The target is a DUF1778 domain-containing protein, or possibly one domain of it. The binding site combines a patch of strand surface, a neighboring loop and the end of a helix.

Target sequence: MRTTKATLAVERLKTRTGNTRYAAVSMPGDLFYLTDRSSGTAEKLCAPLPPDEFVAFVNAIAPPAPRKASKLDVAFEEKIRNAKR

The binder is an antibody Fv, made of a heavy and a light variable domain.

Starting design: VH: EVQLVESGGGLVQPGGSLRLSCAASGFTLSKYLMNWVRQAPGKGLEWVGQIHKYRNVTTTHYAESVKGRFTISRDDSKNSLYLQMNSLKTEDTAVYYCARAPFNTFDGFDYWGQGTTVTVSS VL: DIVMTQTPLSLSVTPGQPASISCKSSQSLEEPLGVQSLNWVLQKPGQSPQRLIYEASNRDSGVPDRFSGSGSGTDFTLKISRVEAEDVGVYYCMQSLFGYTFGQGTKLEIK

Here is the predicted structure of the unmutated complex.
Amino acid sequence: MRTTKATLAVERLKTRTGNTRYAAVSMPGDLFYLTDRSSGTAEKLCAPLPPDEFVAFVNAIAPPAPRKASKLDVAFEEKIRNAKR
Amino acid sequence: EVQLVESGGGLVQPGGSLRLSCAASGFTLSKYLMNWVRQAPGKGLEWVGQIHKYRNVTTTHYAESVKGRFTISRDDSKNSLYLQMNSLKTEDTAVYYCARAPFNTFDGFDYWGQGTTVTVSS
Amino acid sequence: DIVMTQTPLSLSVTPGQPASISCKSSQSLEEPLGVQSLNWVLQKPGQSPQRLIYEASNRDSGVPDRFSGSGSGTDFTLKISRVEAEDVGVYYCMQSLFGYTFGQGTKLEIK
Repeated sequence: MRTTKATLAVERLKTRTGNTRYAAVSMPGDLFYLTDRSSGTAEKLCAPLPPDEFVAFVNAIAPPAPRKASKLDVAFEEKIRNAKR
Repeated sequence: EVQLVESGGGLVQPGGSLRLSCAASGFTLSKYLMNWVRQAPGKGLEWVGQIHKYRNVTTTHYAESVKGRFTISRDDSKNSLYLQMNSLKTEDTAVYYCARAPFNTFDGFDYWGQGTTVTVSS
Repeated sequence: DIVMTQTPLSLSVTPGQPASISCKSSQSLEEPLGVQSLNWVLQKPGQSPQRLIYEASNRDSGVPDRFSGSGSGTDFTLKISRVEAEDVGVYYCMQSLFGYTFGQGTKLEIK
């Protein structure tokens, strides 16, 4: 059973939001849920989901702007956008 | 004071539709996992479905027995939860409860409404 | 799908005597962080359900200490050390880790 999609989706979420405290937690039955440790405890953010549904949920959070420039420009703009949210 | 008040129950024929409402007060509905739970006459409790919101994402989940026929929705401006029931069957006859669960844990329902009765009969 | 099995399905108890209700799940209810996602719910006659116990052993506010929950994994127990008249009703266990599933209920009556 692969967890690479779930882990990758969360890493991308961390990057586009600037929040490094997101984590995927795996459960029996090939299920995942998202947590946020920003408050010092792991706050559950969704029900346990199968991999494809988990990835869809994570990808829907604060979606990235359409790409129009270099990687550096996109990363810089994303940080500015997240600071305003 | 946390309160949940259901309404909209009634008598309906098989194949009909009905919309239930749950007015929440004392808390912000969008910060919790909101659920519908039903109880057929003389029977136990059965979970029906859930709606939850995190940031810009809203998700719903349903018991297999109602999937495709029932739809949960929410109106944050009215702090209200809804259950649209279509293609009703006699086995959908029950008292329907609105129930709140904590968002950030796997704890069960900490507040329940008084219930509203749905009767599906020909 | 999770199956929740309660035993017994009914109890008739003399006031002041203890009562014990068993709840078994078809899968472990232990969260990744070790918390047991098992709840006990009481429905008194003519009333809405109310949560008594969450996380297997934590009493809700206002629940008397004669109620205690225990267990882990797949086996859970609710005990009432001294049953009182106001304890009548139907007791449900409910798992909350994999969606929500109730046991069949245990009806508690006073002799």

Residues are numbered sequentially along each chain, not by an antibody scheme. All structures and binding outcomes here are computed, and none has been measured.

In the starting model, heavy CDR-H2 meets target Tyr22 and the helix end around Phe57, Ala60 and Ile61. Heavy CDR-H3 follows the target loop from Glu43 to Pro48, while light CDR-L1 and CDR-L3 cover target Val25, Met27, Leu31 and Tyr33 on the strands. Each variant is compared with the parent sequence, meaning the best design so far.

Heavy Phe106Lys lowers predicted affinity. In the parent, this CDR-H3 ring rests against target Tyr33, Lys44 and Pro48, whereas the lysine variant cannot be placed reliably on the target. Losing the flat aromatic surface is the likely cost, and a positive charge beside target Lys44 may also fit poorly.

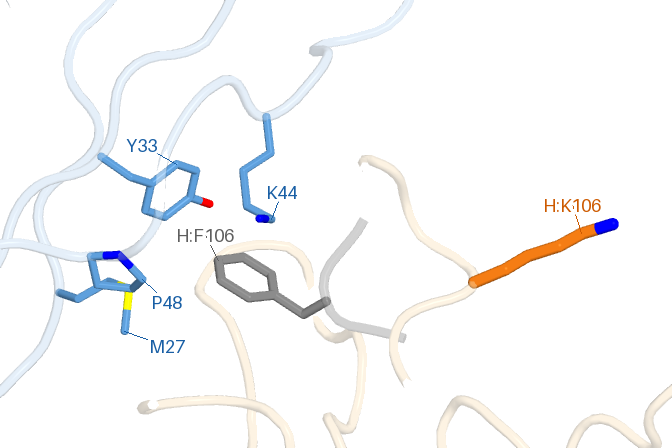
Heavy Phe106Lys is overlaid on the parent pose, with the old side chain in gray, the new one in orange and target Met27, Tyr33, Lys44 and Pro48 in blue. These views use one predicted model apiece and draw its polar contacts as dashes; the discussion ignores those that don't recur across predictions.

Light Glu31Asp is favored by the calculation and joins the parent sequence. The mutation shortens a CDR-L1 side chain by one methylene while keeping its negative charge. Neither residue holds a consistent contact with the target at this stage, so the contacts do not explain the gain.

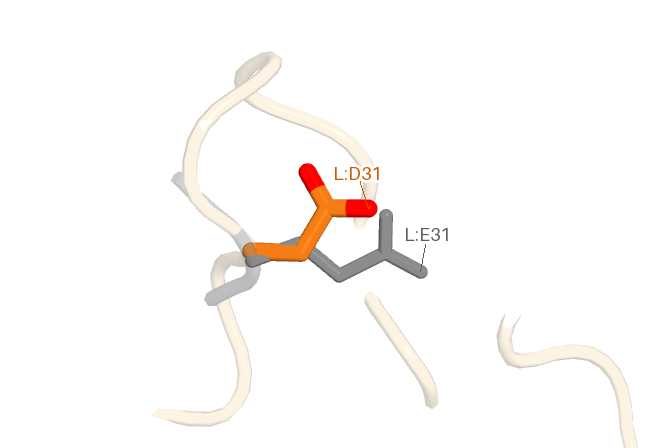
Light Glu31Asp is shown with no target residue near enough to draw.

With heavy Phe103Glu, predicted affinity is far lower. The CDR-H3 phenylalanine lies against target Leu45, and the glutamate variant has no dependable binding geometry. A leucine offers nothing to compensate a charge removed from water, which probably makes this a poor place for a carboxylate.

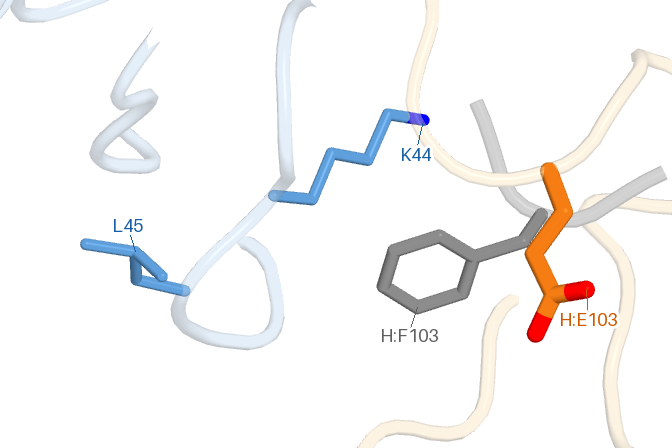
Heavy Phe103Glu appears beside target Lys44 and Leu45.

Heavy Phe106Ser is strongly disfavored by the calculation. Where the parent ring reaches target Tyr33, Lys44 and Pro48, the variant yields no trustworthy complex. Serine is presumably too small and polar to cover that surface.

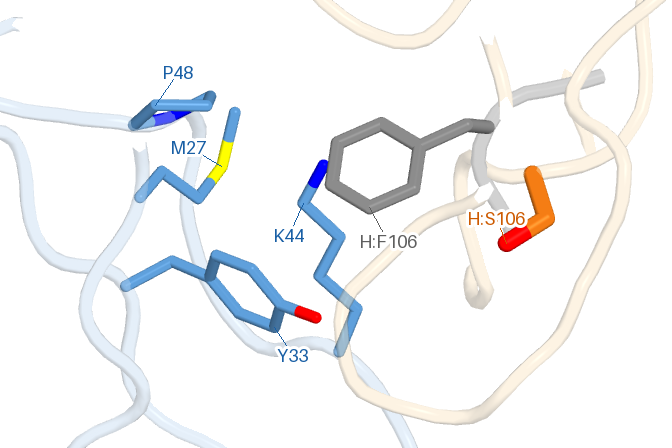
Heavy Phe106Ser is drawn with target Met27, Tyr33, Lys44 and Pro48.

Heavy Phe106Val is predicted to diminish binding greatly. Once more the ring is gone and the placement of the Fv becomes uncertain. Since valine is nonpolar, hydrophobicity alone seems insufficient here, and the reach and shape of phenylalanine probably matter too.

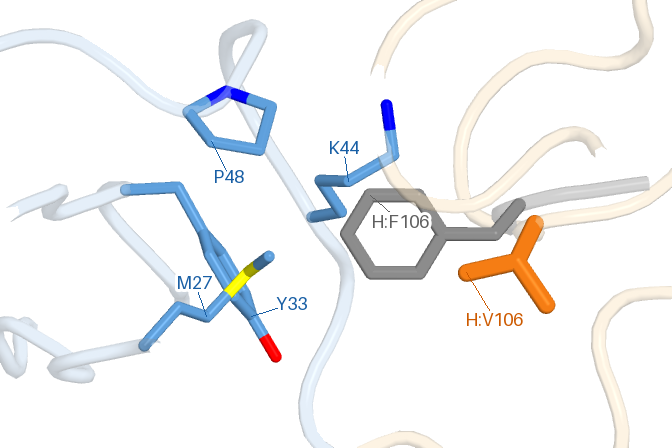
Heavy Phe106Val is overlaid on the parent pose near target Met27, Tyr33, Lys44 and Pro48.

The modelled interface deteriorates with heavy Asn104Leu. Both residues sit against target Glu43, and the variant even adds hydrogen bonds to target Lys44 from the backbones of heavy Leu104 and Phe103. Elsewhere, however, light Pro32 loses its contact with target Met27. That loss may contribute, though the cause is unclear. Extra local hydrogen bonds do not guarantee a better design overall.

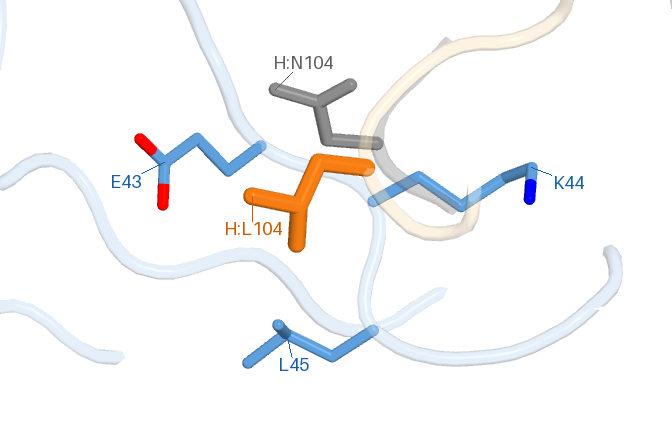
Heavy Asn104Leu is shown alongside target Glu43, Lys44 and Leu45.

For heavy Thr105Pro, predicted affinity is much lower. The threonine only grazes target Lys44, yet the proline variant has no well-defined position on the target. Proline restricts backbone angles and lacks an amide hydrogen, so it may distort the CDR-H3 loop that presents heavy Phe103 and Phe106.

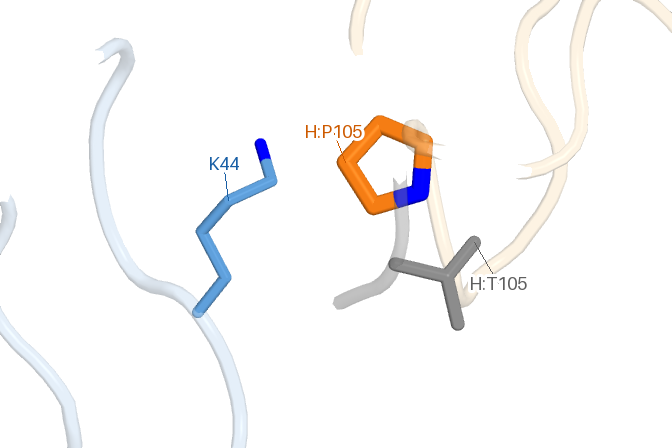
Heavy Thr105Pro is overlaid on the parent pose next to target Lys44.

Heavy His52Leu is disfavored by the calculation. The CDR-H2 histidine packs against target Cys46, while leucine makes only glancing contact with target Leu45 and Cys46. A branched side chain may fill this space less well than a flat ring.

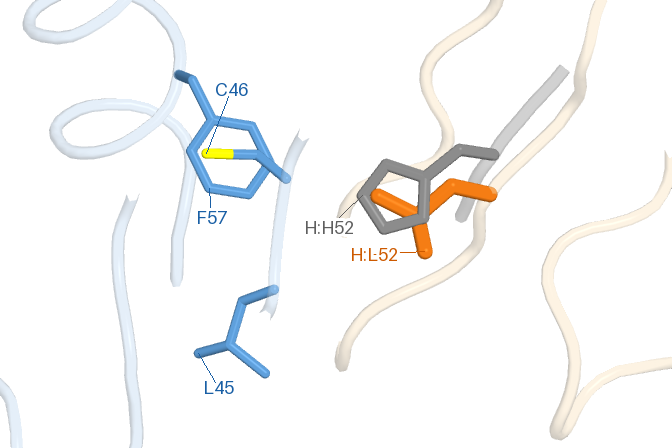
Heavy His52Leu is drawn with target Leu45, Cys46 and Phe57.

Light Gly99Leu is predicted to boost binding greatly, and it is carried forward with light Glu31Asp. The CDR-L3 glycine has no lasting contact, but leucine reaches target Ala47, plausibly filling an empty space with nonpolar surface. The surroundings also shift: light Asp31 gains a hydrogen bond to target Tyr33, and light Phe98 meets target Pro48. Meanwhile heavy Phe106 leaves those two target residues, and heavy Thr59 leaves target Phe57. The benefit may therefore reflect a resettled interface as well as the new side chain's own contact.

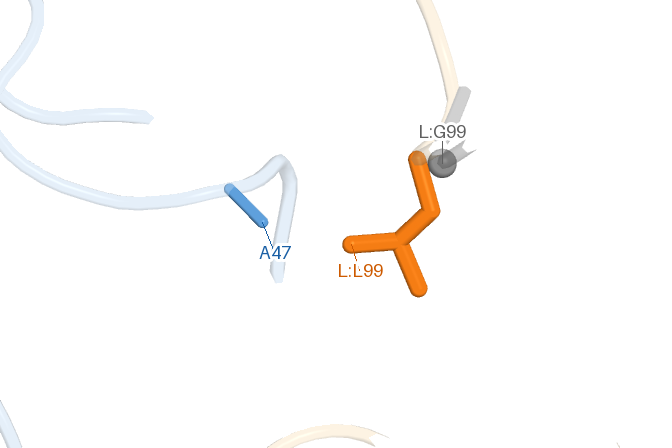
Light Gly99Leu is shown near target Ala47, with the previous binder overlaid on the variant's pose.

Heavy Arg55Gln leaves predicted affinity about the same, so the parent keeps arginine. A hydrogen bond from this CDR-H2 position to target Tyr22 gives way to marginal contact with target Tyr22 and Ile61, while heavy Thr59 regains target Phe57. Either the hydrogen bond is worth little or the recovered packing offsets it.

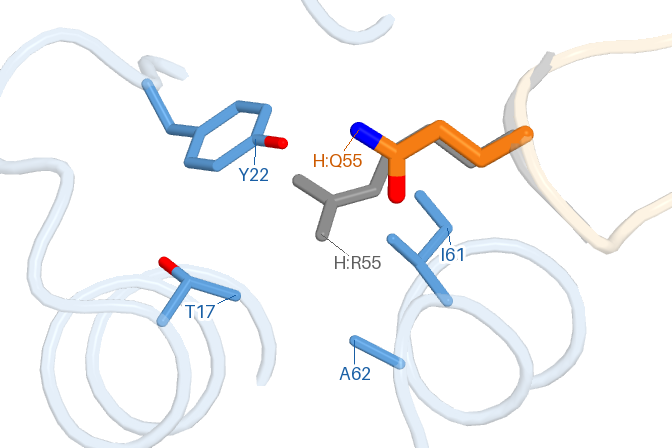
Heavy Arg55Gln appears among target Thr17, Tyr22, Ile61 and Ala62.

With heavy Phe106Arg, the modelled interface deteriorates sharply. In the current parent the ring lies along target Lys44, Leu45, Cys46 and Ala47, and with arginine no reliable complex emerges. Bulk is apparently no substitute. Taken with lysine, serine and valine, this points to a need for a side chain that is both large and nonpolar.

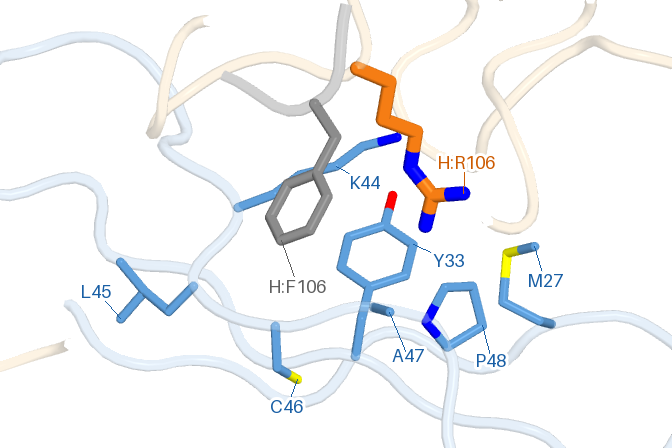
Heavy Phe106Arg is overlaid on the parent pose with target Met27, Tyr33 and Lys44 through Pro48.

Heavy His52Leu, now made in the parent carrying light Leu99, is neutral in the calculation and is not kept. Histidine and leucine alike only brush target Leu45 and Cys46, and light Phe98 loses target Pro48. The histidine now has little packing to give up, which may explain why the earlier penalty disappears. A mutation's effect depends on its background.

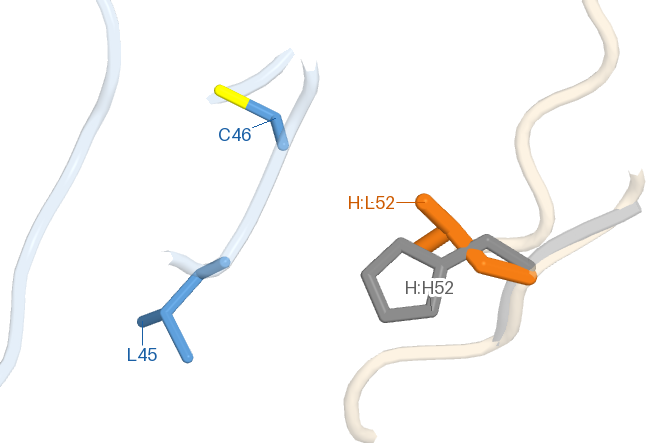
Heavy His52Leu is shown beside target Leu45 and Cys46.

Predicted affinity is essentially unchanged by heavy Thr58Tyr, and threonine stays. Neither side chain at this CDR-H2 position engages the target consistently, so the added ring seems to have nothing to grip. Light Phe98 again loses target Pro48 without evident cost.

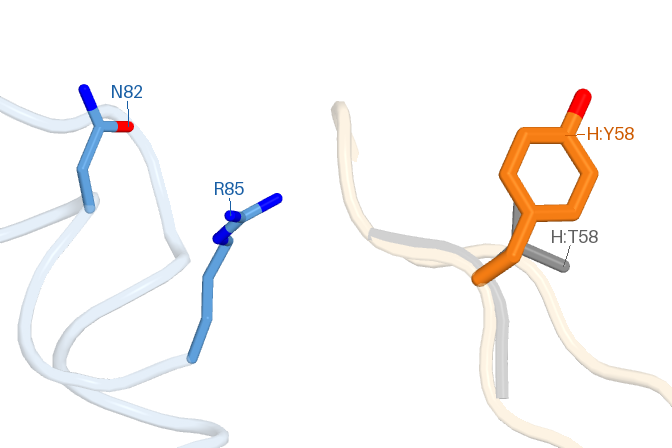
Heavy Thr58Tyr is drawn with target Asn82 and Arg85.

Heavy Thr58Ile is neither favored nor disfavored by the calculation, leaving the parent sequence as it is. Isoleucine, like threonine, finds no stable partner on the target. Elsewhere, heavy His52 gains target Phe57 and heavy Phe106 regains target Tyr33 and Pro48, while light Asp31 loses its hydrogen bond to target Tyr33. These changes may be minor or may cancel.

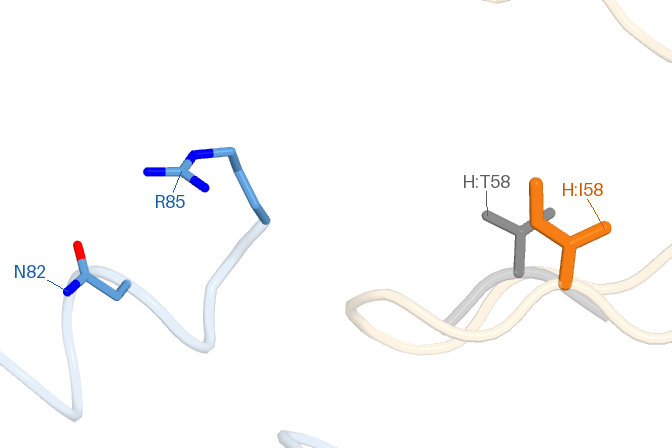
Heavy Thr58Ile is drawn with target Asn82 and Arg85.

Heavy His52Tyr improves the modelled interface and is retained. Where histidine only skims target Leu45 and Cys46, tyrosine packs against Cys46 and hydrogen-bonds to the backbone of target Ala47, although light Phe98 loses target Pro48. A longer ring with a polar tip appears to supply a combination that neither histidine nor leucine provides.

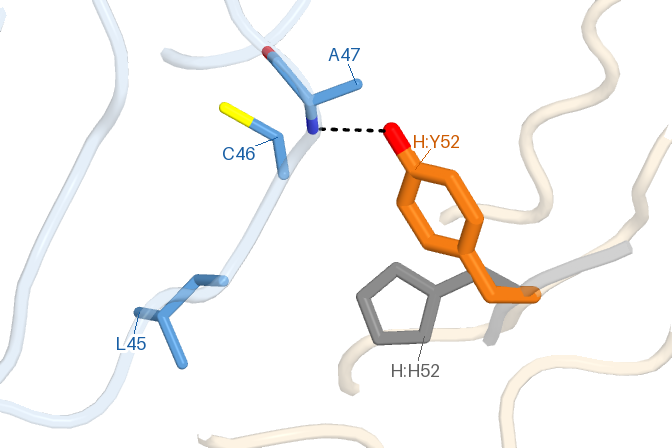
Heavy His52Tyr appears with target Leu45, Cys46 and Ala47.

The best design overall is light Glu31Asp + light Gly99Leu + heavy His52Tyr. Its predicted affinity is far higher than that of the start, and its interface is modelled with confidence.

Final design: VH: EVQLVESGGGLVQPGGSLRLSCAASGFTLSKYLMNWVRQAPGKGLEWVGQIYKYRNVTTTHYAESVKGRFTISRDDSKNSLYLQMNSLKTEDTAVYYCARAPFNTFDGFDYWGQGTTVTVSS VL: DIVMTQTPLSLSVTPGQPASISCKSSQSLEDPLGVQSLNWVLQKPGQSPQRLIYEASNRDSGVPDRFSGSGSGTDFTLKISRVEAEDVGVYYCMQSLFLYTFGQGTKLEIK

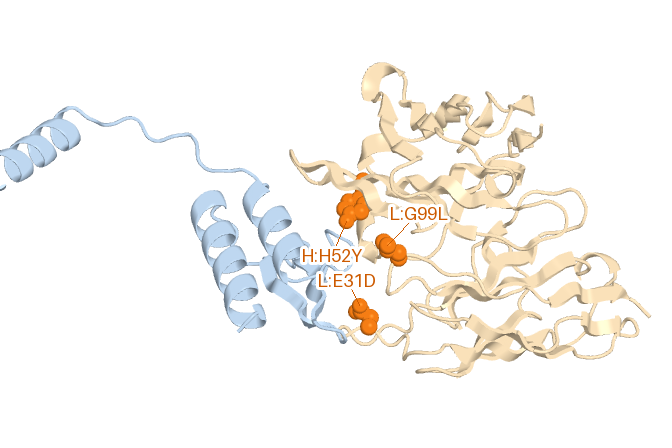
The final complex is shown with the target in pale blue, the binder in pale orange and the side chains that differ from the start as orange spheres.

Against this target, the predictions favor close, largely nonpolar packing along the loop from Lys44 to Ala47. Heavy Phe103 and Phe106 carry that packing, and heavy 52 does best with tyrosine, which adds a hydrogen bond to the target backbone. Leucine is strongly preferred to glycine at light 99, although its contact with target Ala47 is not a steady feature of the final model. Aspartate is preferred at light 31, where it ends up with a hydrogen bond to target Tyr33 and a salt bridge to target Lys44.

Around this center, heavy Tyr54, Asn56 and Val57 hold target Tyr22 and the helix end, and light Pro32, Leu33, Leu97 and Phe98 lay nonpolar side chains over the strands, though no variant tests these positions. Heavy 55 and 58 tolerate the replacements tried without gaining from them. The predictions argue against small or charged residues at heavy 106, glutamate at heavy 103, leucine at heavy 104 and proline at heavy 105. They favor leaving this stretch of CDR-H3 intact and adding contacts from the neighboring loops.